The target is a BON domain-containing protein from Tevenvirinae.

Target sequence: MSIANELIKVLNEAKVNQLEVNLQEVSDGIKVTISGDYAGATERVCDSLEEVVSCIKRDIYAYGII

Starting antibody Fv, numbered sequentially along each chain: VH: QVQLQESGGDLVKPGGSLRLSCAASGFTFSDAIMNWVRQAPGKGLEWLSSIVPYHGRTNYADSVKGRFTISRDNAKNSLYLQMNSLRAEDTAVYYCARDLPERFSAGDFDYWGQGTLVTVSS VL: QSALTQPPSASGSPGQSVTISCTGTSSDVGGLHFASWYQQHPGKAPKLMIYEKTKRPSGVPDRFSGSKSGNTASLTVSGLQAEDEADYFCSSTTFDLKLVFGGGTKLTVL

Modelled complex:
Amino acid sequence: MSIANELIKVLNEAKVNQLEVNLQEVSDGIKVTISGDYAGATERVCDSLEEVVSCIKRDIYAYGII
Amino acid sequence: QVQLQESGGDLVKPGGSLRLSCAASGFTFSDAIMNWVRQAPGKGLEWLSSIVPYHGRTNYADSVKGRFTISRDNAKNSLYLQMNSLRAEDTAVYYCARDLPERFSAGDFDYWGQGTLVTVSS
Amino acid sequence: QSALTQPPSASGSPGQSVTISCTGTSSDVGGLHFASWYQQHPGKAPKLMIYEKTKRPSGVPDRFSGSKSGNTASLTVSGLQAEDEADYFCSSTTFDLKLVFGGGTKLTVL
């Protein structure tokens, strides 16, 4: 599975788990913002799409509703 | 201001059971991912277990899975480790640790208790 | 055997720089996306020095720096001081919050 398809999969899983994810290209990488009703909001800058996918998966595990 | 205090460490015989407690203060315990980590005398650190807030998912190292149970009581700001079927190799200082409160930085332990010693010996 | 390999010891003289390596040896931690470093003085609990490869918690001096290249994370201690003599552990986590520590490096200040 390509990294692009994996990213789409985890973004859909985050939505099902009531987590909102925003990705923004910045000068030092990809800014990932994740928020939920009781997860609050946070942000981090990732170096790669692999790291973005890993961060989203970890947040789903920790704070997802399913 | 953040404080974690372990208790319940003792001398037990192999096959025995022990329950460790960790009292927390100075932060919103119910929002925190909490962990147990041990260190055998003169040895390195070994992560044992985590418990997430909200939905209470737990995870365990293979070395303790099936023998140890992590739990929490948010009303008492307390974390627990029930240890069953203890073995000599479980002899260690046991720490409770808080994940850094910057959510989504899970796995980074910014506060640790002082540790409680568990000795498993005949 | 840990999936994260560290040298068992490192040393340097006051004022020098020392780099401690941490290499992932399994697919579970091979990316080191969540690499962290802990300092431990004898008889004390570990202290978080670096998280997310390069970030320093508040109160950690900037002479401690972290980096990552491929499957290797590095902790560099510059301007080495006597109080830096301690054990240093790297760690990394999977997405389901399983955590692995390296075996530790004893740093000696000569």

All structures and binding effects described here are computed predictions, and none has been measured.

With heavy-chain V52I/H55F/E102D installed, design 1 is predicted to bind less well than the starting antibody. Phe55 gains contact with target Tyr38 and Tyr63 but cannot make the histidine's hydrogen bond to the Gly64 backbone. Ile52 lies against target Ala62 instead of Tyr61, and position 102 has no lasting contact with either side chain. The added hydrophobic surface may not repay the lost bond. The starting antibody remains the working design.

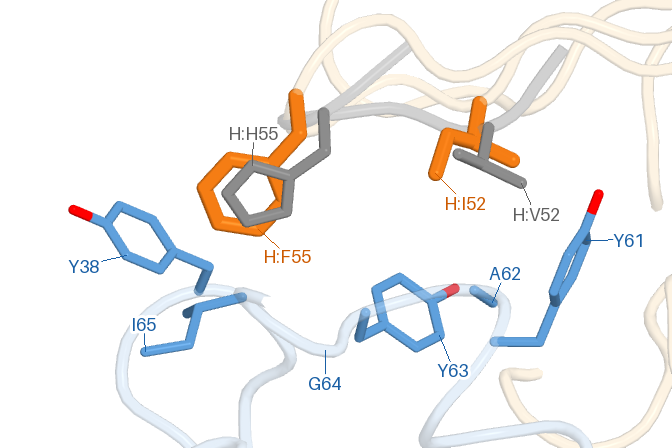
Heavy-chain V52I/H55F beside target Tyr38 and Tyr61 to Ile65, with old side chains gray, new ones orange and target residues blue. Throughout, dashed lines are the polar contacts of just the one model drawn; the text counts only contacts that most of the models share.

For design 2, heavy-chain R57I/S105G with light-chain D96E, predicted binding is weakened. Arg57 donates hydrogen bonds to the backbone of target Ile60, Tyr61, Gly64 and Ile66, whereas isoleucine only rests against Tyr61. Light-chain Glu96 loses the aspartate's contact with that tyrosine. A new backbone bond from Gly105 to target Arg58 apparently does not compensate, and the substitutions are dropped.

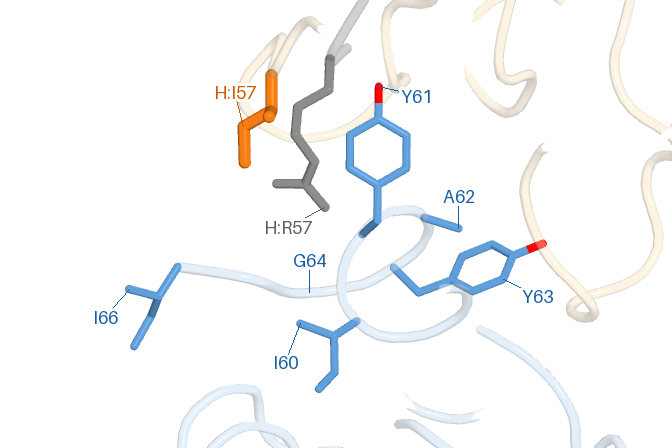
Heavy-chain R57I with target Ile60, Tyr61, Gly64 and Ile66.

Design 3, the heavy-chain R57Y and light-chain F95R variant, is expected to bind worse than the working design. Tyr57, like isoleucine, keeps contact with target Tyr61 but gives up the bonds to the target backbone, suggesting that bulk cannot replace the guanidinium group. Light-chain Arg95 no longer touches target Lys57, an unpromising partner for another positive charge. Neither substitution is kept.

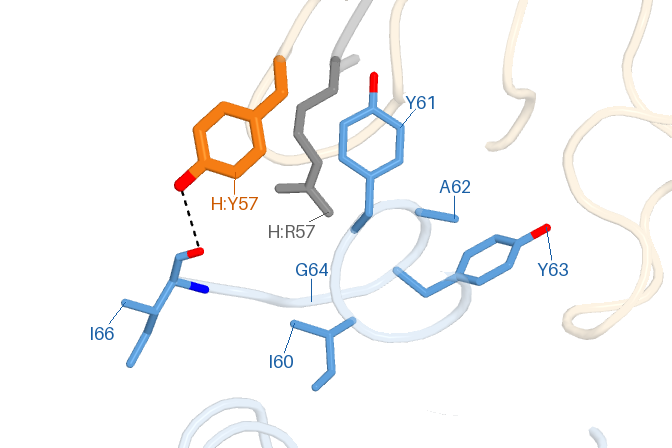
Heavy-chain R57Y beside target Ile60 to Gly64 and Ile66.

With heavy-chain G107F and light-chain G30E, the modelled complex of design 4 seems more tightly bound. Neither glycine has a persistent target contact. Glu30 now hydrogen-bonds to target Ser54, while Phe107 only grazes target Arg58 and Tyr61. Adding side chains at unused positions plausibly extends the interface, although their separate contributions are unknown. Both enter the working design.

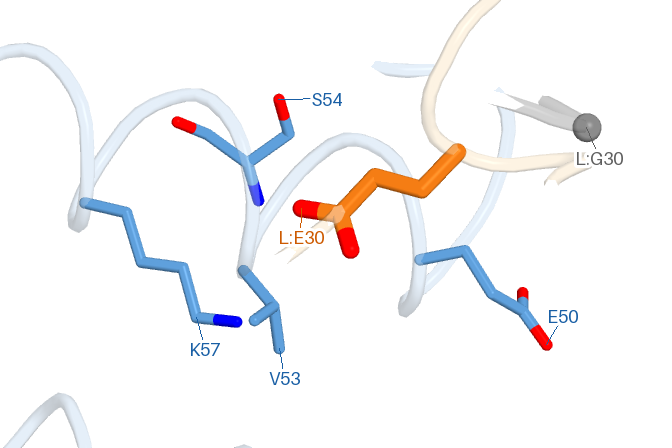
Light-chain G30E near target Ser54 and Lys57, with the old binder laid onto the new pose.

According to the structural model, heavy-chain S105W with light-chain H33R decreases binding in design 5. Where serine only brushes target Arg58, Trp105 bonds to it through its backbone and lies against Tyr61 and Ala62. Arg33 trades contact with target Glu50 for a hydrogen bond to Ser54. However, heavy-chain Ser50 and Asn59 lose interactions with target Tyr61, so the indole may disturb an existing fit. The working design is unchanged.

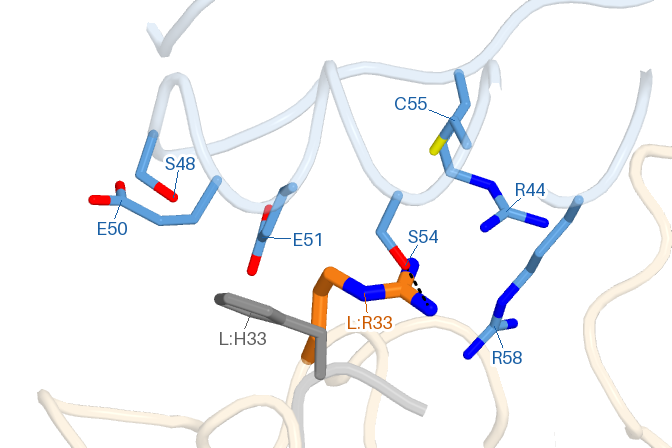
Light-chain H33R among target Glu50, Glu51, Ser54 and Arg58.

Design 6, heavy-chain V52L/F104Y, shows essentially no change in predicted affinity. Tyr104 keeps the phenylalanine's contacts with target Ile34, Thr42, Arg44, Cys55 and Asp59 and adds a hydrogen bond to Thr42. Leu52 meets target Tyr61 as valine does. The pocket around position 104 seems to accept either aromatic ring, but the pair is not adopted.

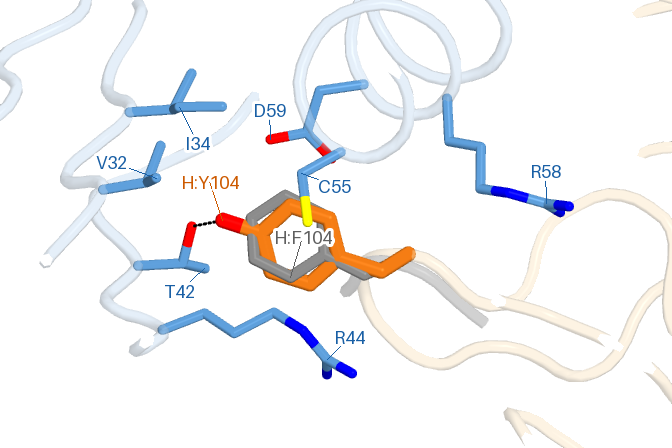
Heavy-chain F104Y with target Ile34, Thr42, Arg44, Cys55 and Asp59.

With heavy-chain Y54V/R103Y installed, design 7 is predicted to be an inferior binder. Arg103 forms a salt bridge with target Asp59 and hydrogen bonds to the Ala39 and Gly40 backbone, while neutral Tyr103 only skims the surface. Neighbouring heavy-chain Phe104 also loses target Ile34, Arg44 and Cys55. Val54 still reaches target Tyr38, making the arginine's removal the likelier cause. Both substitutions are discarded.

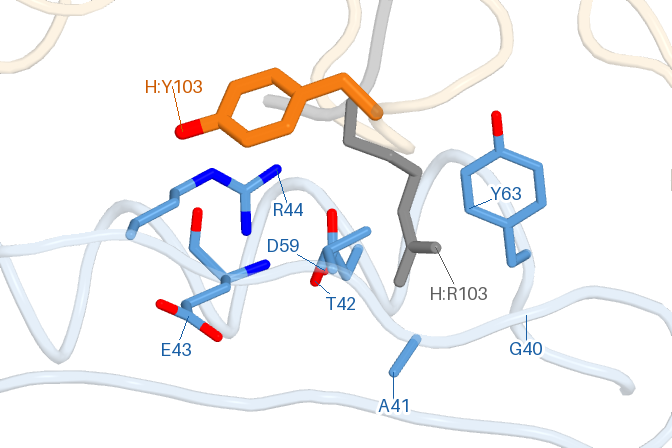
Heavy-chain R103Y near target Gly40, Thr42, Asp59 and Tyr63.

For design 8, heavy-chain V52S/Y54R/H55N, predicted binding is improved. Tyr54 and His55 offer only packing in the working design, against target Tyr38 and Ile65. Arg54 instead forms a salt bridge with target Asp37 and bonds to the Tyr63 backbone, and Asn55 bonds to the backbone of target Gly64 and Ile66. Ser52 stays against target Tyr61. Hydrogen-bond donors appear to suit the exposed backbone at the target's C-terminus, and all three substitutions are carried forward.

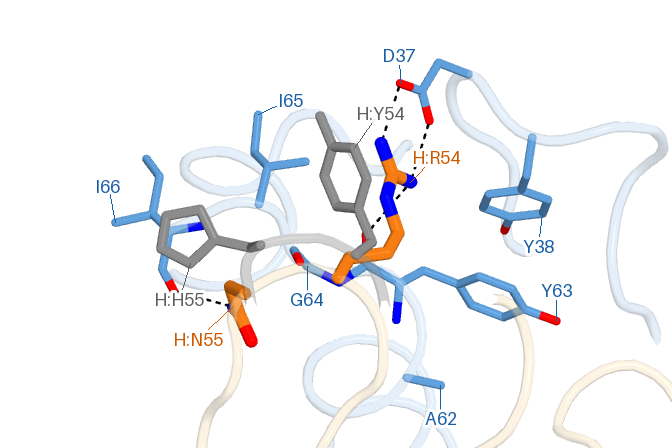
Heavy-chain Y54R/H55N with target Asp37, Tyr38 and Tyr63 to Ile66.

Design 9, the heavy-chain I33M/S52G/N55D variant, is expected to bind far worse. Asp55 loses all the asparagine's contacts, plausibly because a carboxylate cannot donate hydrogen bonds to backbone carbonyls. Gly52 no longer reaches target Tyr61, and Met33 loses target Ala62. The pose shifts, and heavy-chain Arg54 gives up its bonds to target Asp37 and Tyr63. Design 8 remains the working design.

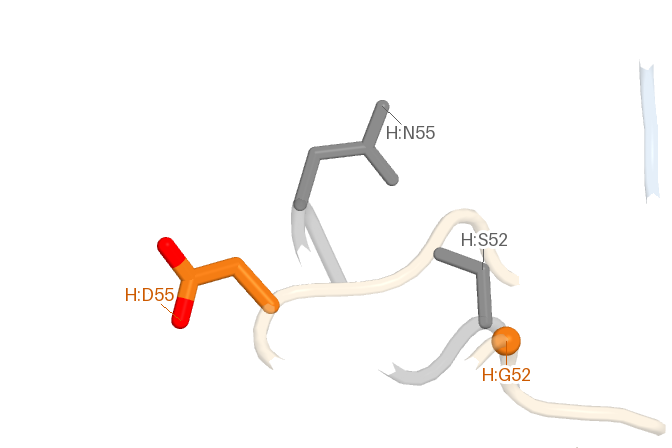
Heavy-chain S52G/N55D, with the old binder laid onto the new pose and no target residue close enough to draw.

With heavy-chain S50T/N55Q/S105K, the modelled complex of design 10 seems much more loosely bound. Lys105 replaces a hydrogen bond to target Arg44 with a positive charge beside target Arg58, which is probably repulsive. The longer Gln55 bonds to the backbone of target Ile65 instead of Gly64 and Ile66, and Thr50 lacks the serine's side-chain bond to target Tyr61. None is retained.

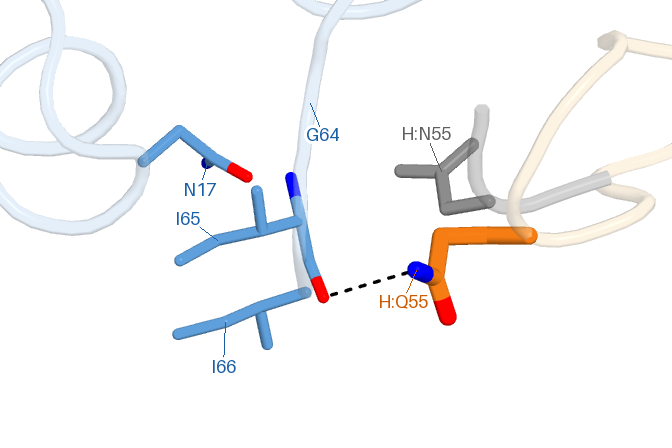
Heavy-chain N55Q beside target Asn17, Gly64, Ile65 and Ile66.

In the model of design 11, heavy-chain S50D/F104L with light-chain L97F decreases binding. Asp50 loses the serine's hydrogen bonds to target Tyr61 and hardly meets it. Leu104 makes only glancing contacts, lacking the backbone bond to target Arg58 that is Phe104's steady interaction in the working design. Phe97 adds contact with that arginine, but the pose shifts and heavy-chain Ile33 and Ser52 also leave target Tyr61. The set is rejected.

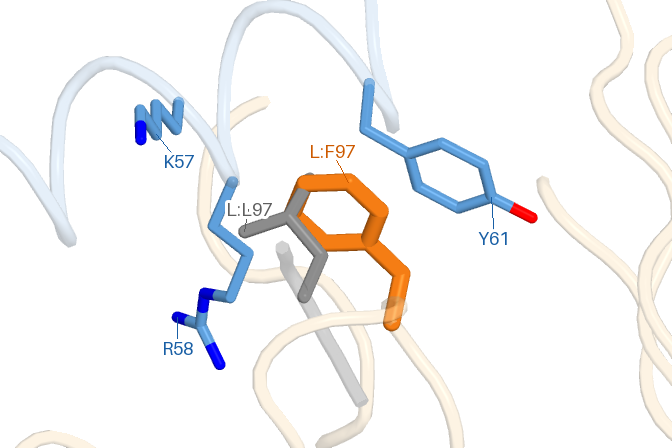
Light-chain L97F with target Lys57, Arg58 and Tyr61.

Design 12, heavy-chain D99G/A106W/D110E, shows a large gain in predicted affinity. Ala106 offers only a backbone bond to target Arg58, whereas Trp106 spreads across Arg58, Asp59, Ala62 and Tyr63 on the target helix. Gly99 gives up a salt bridge to target Arg58, and position 110 stays out of contact. Burial of the indole is the likeliest explanation, perhaps helped by room freed at position 99, but no design separates these effects. This becomes the working design.

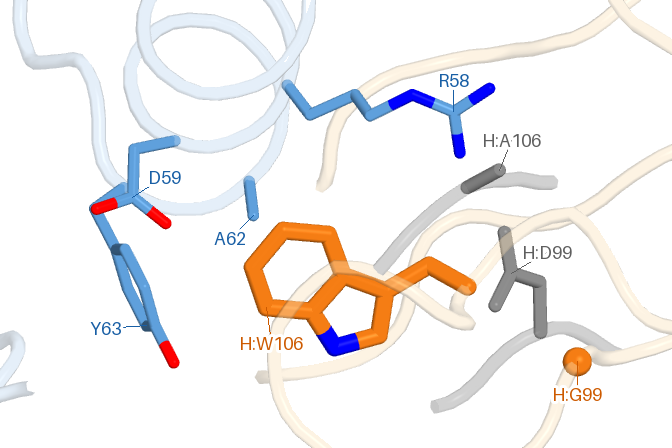
Heavy-chain D99G/A106W with target Arg58, Asp59, Ala62 and Tyr63, the old binder laid onto the new pose.

With heavy-chain R54S and light-chain F34L installed, design 13 is predicted to be a poorer binder. Ser54 still bonds to the target backbone but loses the arginine's contact with target Tyr38. Leu34 keeps target Arg58 while losing Arg44 and Cys55, and heavy-chain Asn55 releases target Gly64. The smaller side chains probably cover too little surface, and neither is kept.

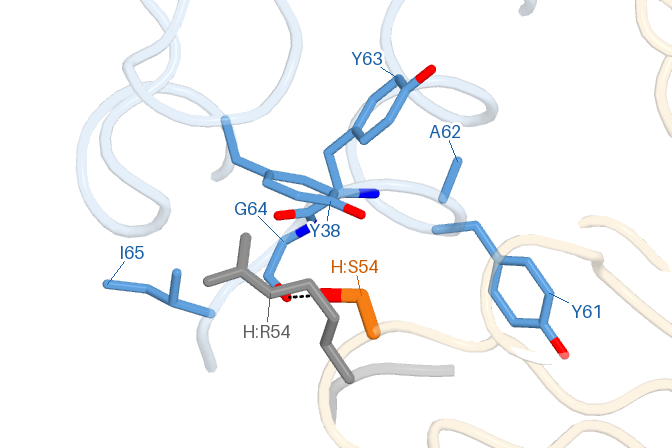
Heavy-chain R54S near target Tyr38, Tyr63 and Gly64.

For design 14, light-chain F34Y/K53N/L97W, predicted binding is greatly weakened. In the working design, Phe34 sits against target Arg44, Cys55 and Arg58, Leu97 against target Lys57, Arg58 and Tyr61, and Lys53 just reaches target Asp47. Larger side chains at 34 and 97 might crowd the helix, but the variant cannot be placed reliably on the target, so no new contacts explain the result. The working design stands.

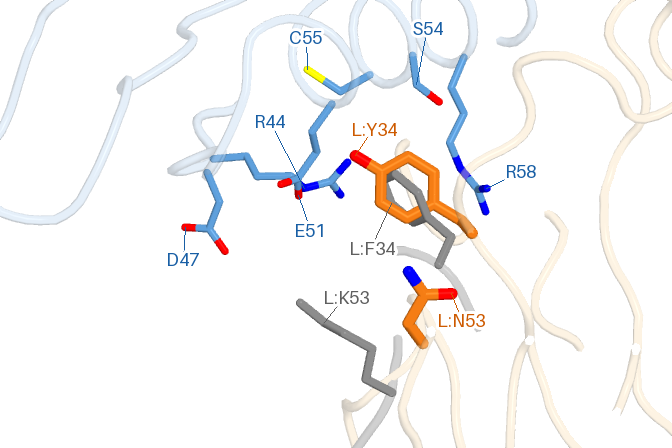
Light-chain F34Y/K53N with target Arg44, Asp47, Cys55 and Arg58.

Design 15, the heavy-chain R103K/F104T variant, is expected to bind worse. Lys103 keeps the charge and some bonding to the target backbone but loses the salt bridge to target Asp59 and contact with Tyr63. Thr104 retains its backbone bond to target Arg58 yet vacates the pocket lined by target Ile34, Thr42, Arg44 and Cys55. Either loss could account for the result, and both substitutions are dropped.

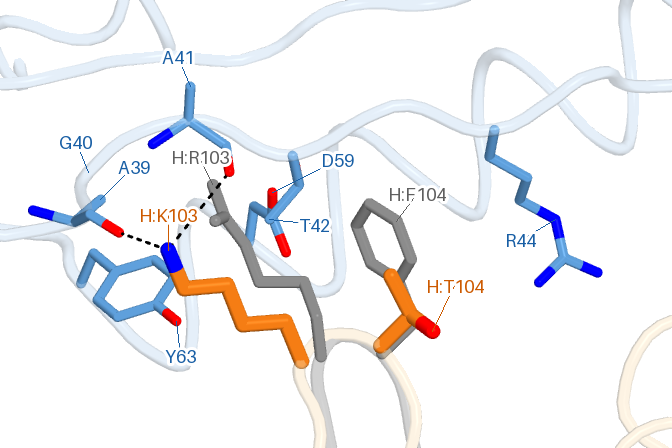
Heavy-chain R103K/F104T beside target Ala39 to Thr42, Arg44, Asp59 and Tyr63.

With heavy-chain I51L/S52N and light-chain L97I, the modelled complex of design 16 seems far more loosely bound. Leu51 and Ile97 touch the same target residues as their predecessors, while Asn52 exchanges packing against target Tyr61 for bonds to the Tyr61 and Ala62 backbone. Heavy-chain Asp31, Ser50 and Pro53 lose contacts, but others are gained, so the contacts do not explain so large a decline. The set is not adopted.

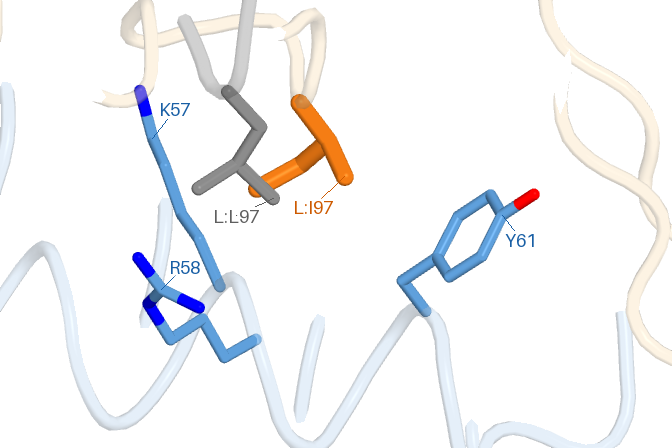
Light-chain L97I beside target Lys57, Arg58 and Tyr61.

According to the model, heavy-chain S52V/R54Y/N55H decreases binding in design 17, which restores the starting residues at these positions. Tyr54 hydrogen-bonds to target Tyr38 instead of the Tyr63 backbone, and His55 bonds to target Ile65 instead of Gly64 and Ile66. Val52 still meets target Tyr61. Although heavy-chain Arg57 regains bonds to the target backbone, the result supports the design 8 substitutions as a group, and they stay in place.

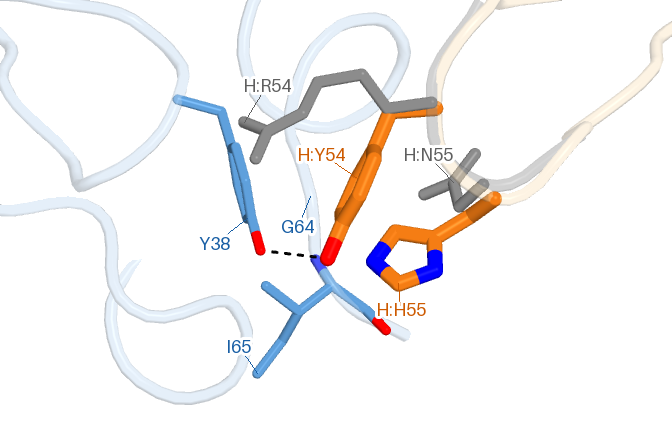
Heavy-chain R54Y/N55H with target Tyr38, Gly64 and Ile65, the old binder laid onto the new pose.

Design 18, heavy-chain P53R/F104N with light-chain E30T, shows a loss in predicted affinity. Asn104, like threonine, keeps only the backbone bond to target Arg58, again suggesting that a small polar group cannot fill the pocket. Thr30 loses the glutamate's hydrogen bond to target Ser54 and its salt bridge to Arg58. Arg53 adds contact with target Tyr63, apparently too little to compensate, and the set is discarded.

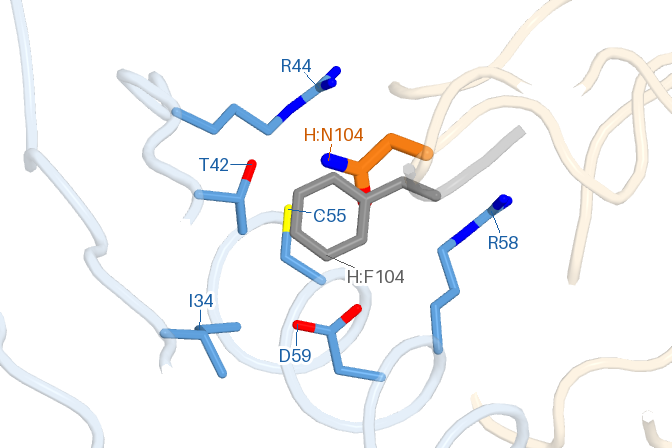
Heavy-chain F104N among target Ile34, Thr42, Arg44, Cys55, Arg58 and Asp59.

The best design overall is design 12, which has a confidently modelled interface and is predicted to bind far better than the start. It carries heavy-chain V52S/Y54R/H55N/D99G/A106W/G107F/D110E and light-chain G30E.

Final sequence: VH: QVQLQESGGDLVKPGGSLRLSCAASGFTFSDAIMNWVRQAPGKGLEWLSSISPRNGRTNYADSVKGRFTISRDNAKNSLYLQMNSLRAEDTAVYYCARGLPERFSWFDFEYWGQGTLVTVSS VL: QSALTQPPSASGSPGQSVTISCTGTSSDVEGLHFASWYQQHPGKAPKLMIYEKTKRPSGVPDRFSGSKSGNTASLTVSGLQAEDEADYFCSSTTFDLKLVFGGGTKLTVL

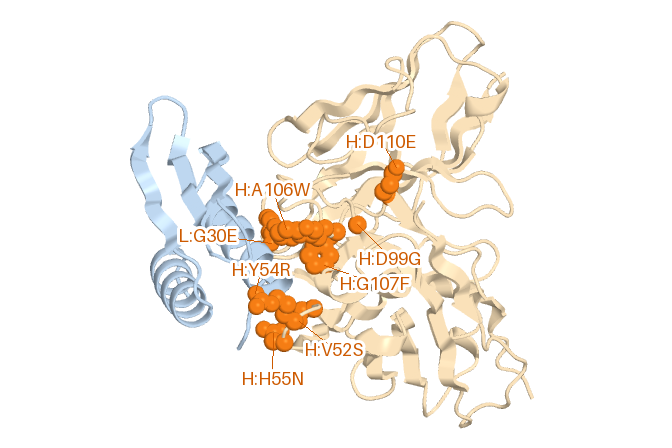
The whole final complex, with the target pale blue, the binder pale orange and side chains that differ from the start as orange spheres.

Because substitutions always come in groups, preferences at single positions are inferences. The predictions favor broad aromatic coverage of the target's C-terminal helix: tryptophan at heavy-chain 106 over target Arg58 to Tyr63, and phenylalanine or tyrosine at heavy-chain 104 in the pocket by target Ile34 and Cys55. Heavy-chain Ile33, Ser50, Ser52 and Phe107 surround target Tyr61, while light-chain Phe34 and Leu97 flank target Arg58. Around this core, the predictions favor donors to the target backbone, namely arginine at heavy-chain 54, 57 and 103 and asparagine at 55. They also favor complementary charges, with heavy-chain Arg103 facing target Asp59 and light-chain Glu30 facing target Arg58. They disfavor replacing those arginines, small polar residues at heavy-chain 104, aspartate at heavy-chain 50 or 55, bulk or positive charge at heavy-chain 105, and changes of size or shape at light-chain 34 and 97.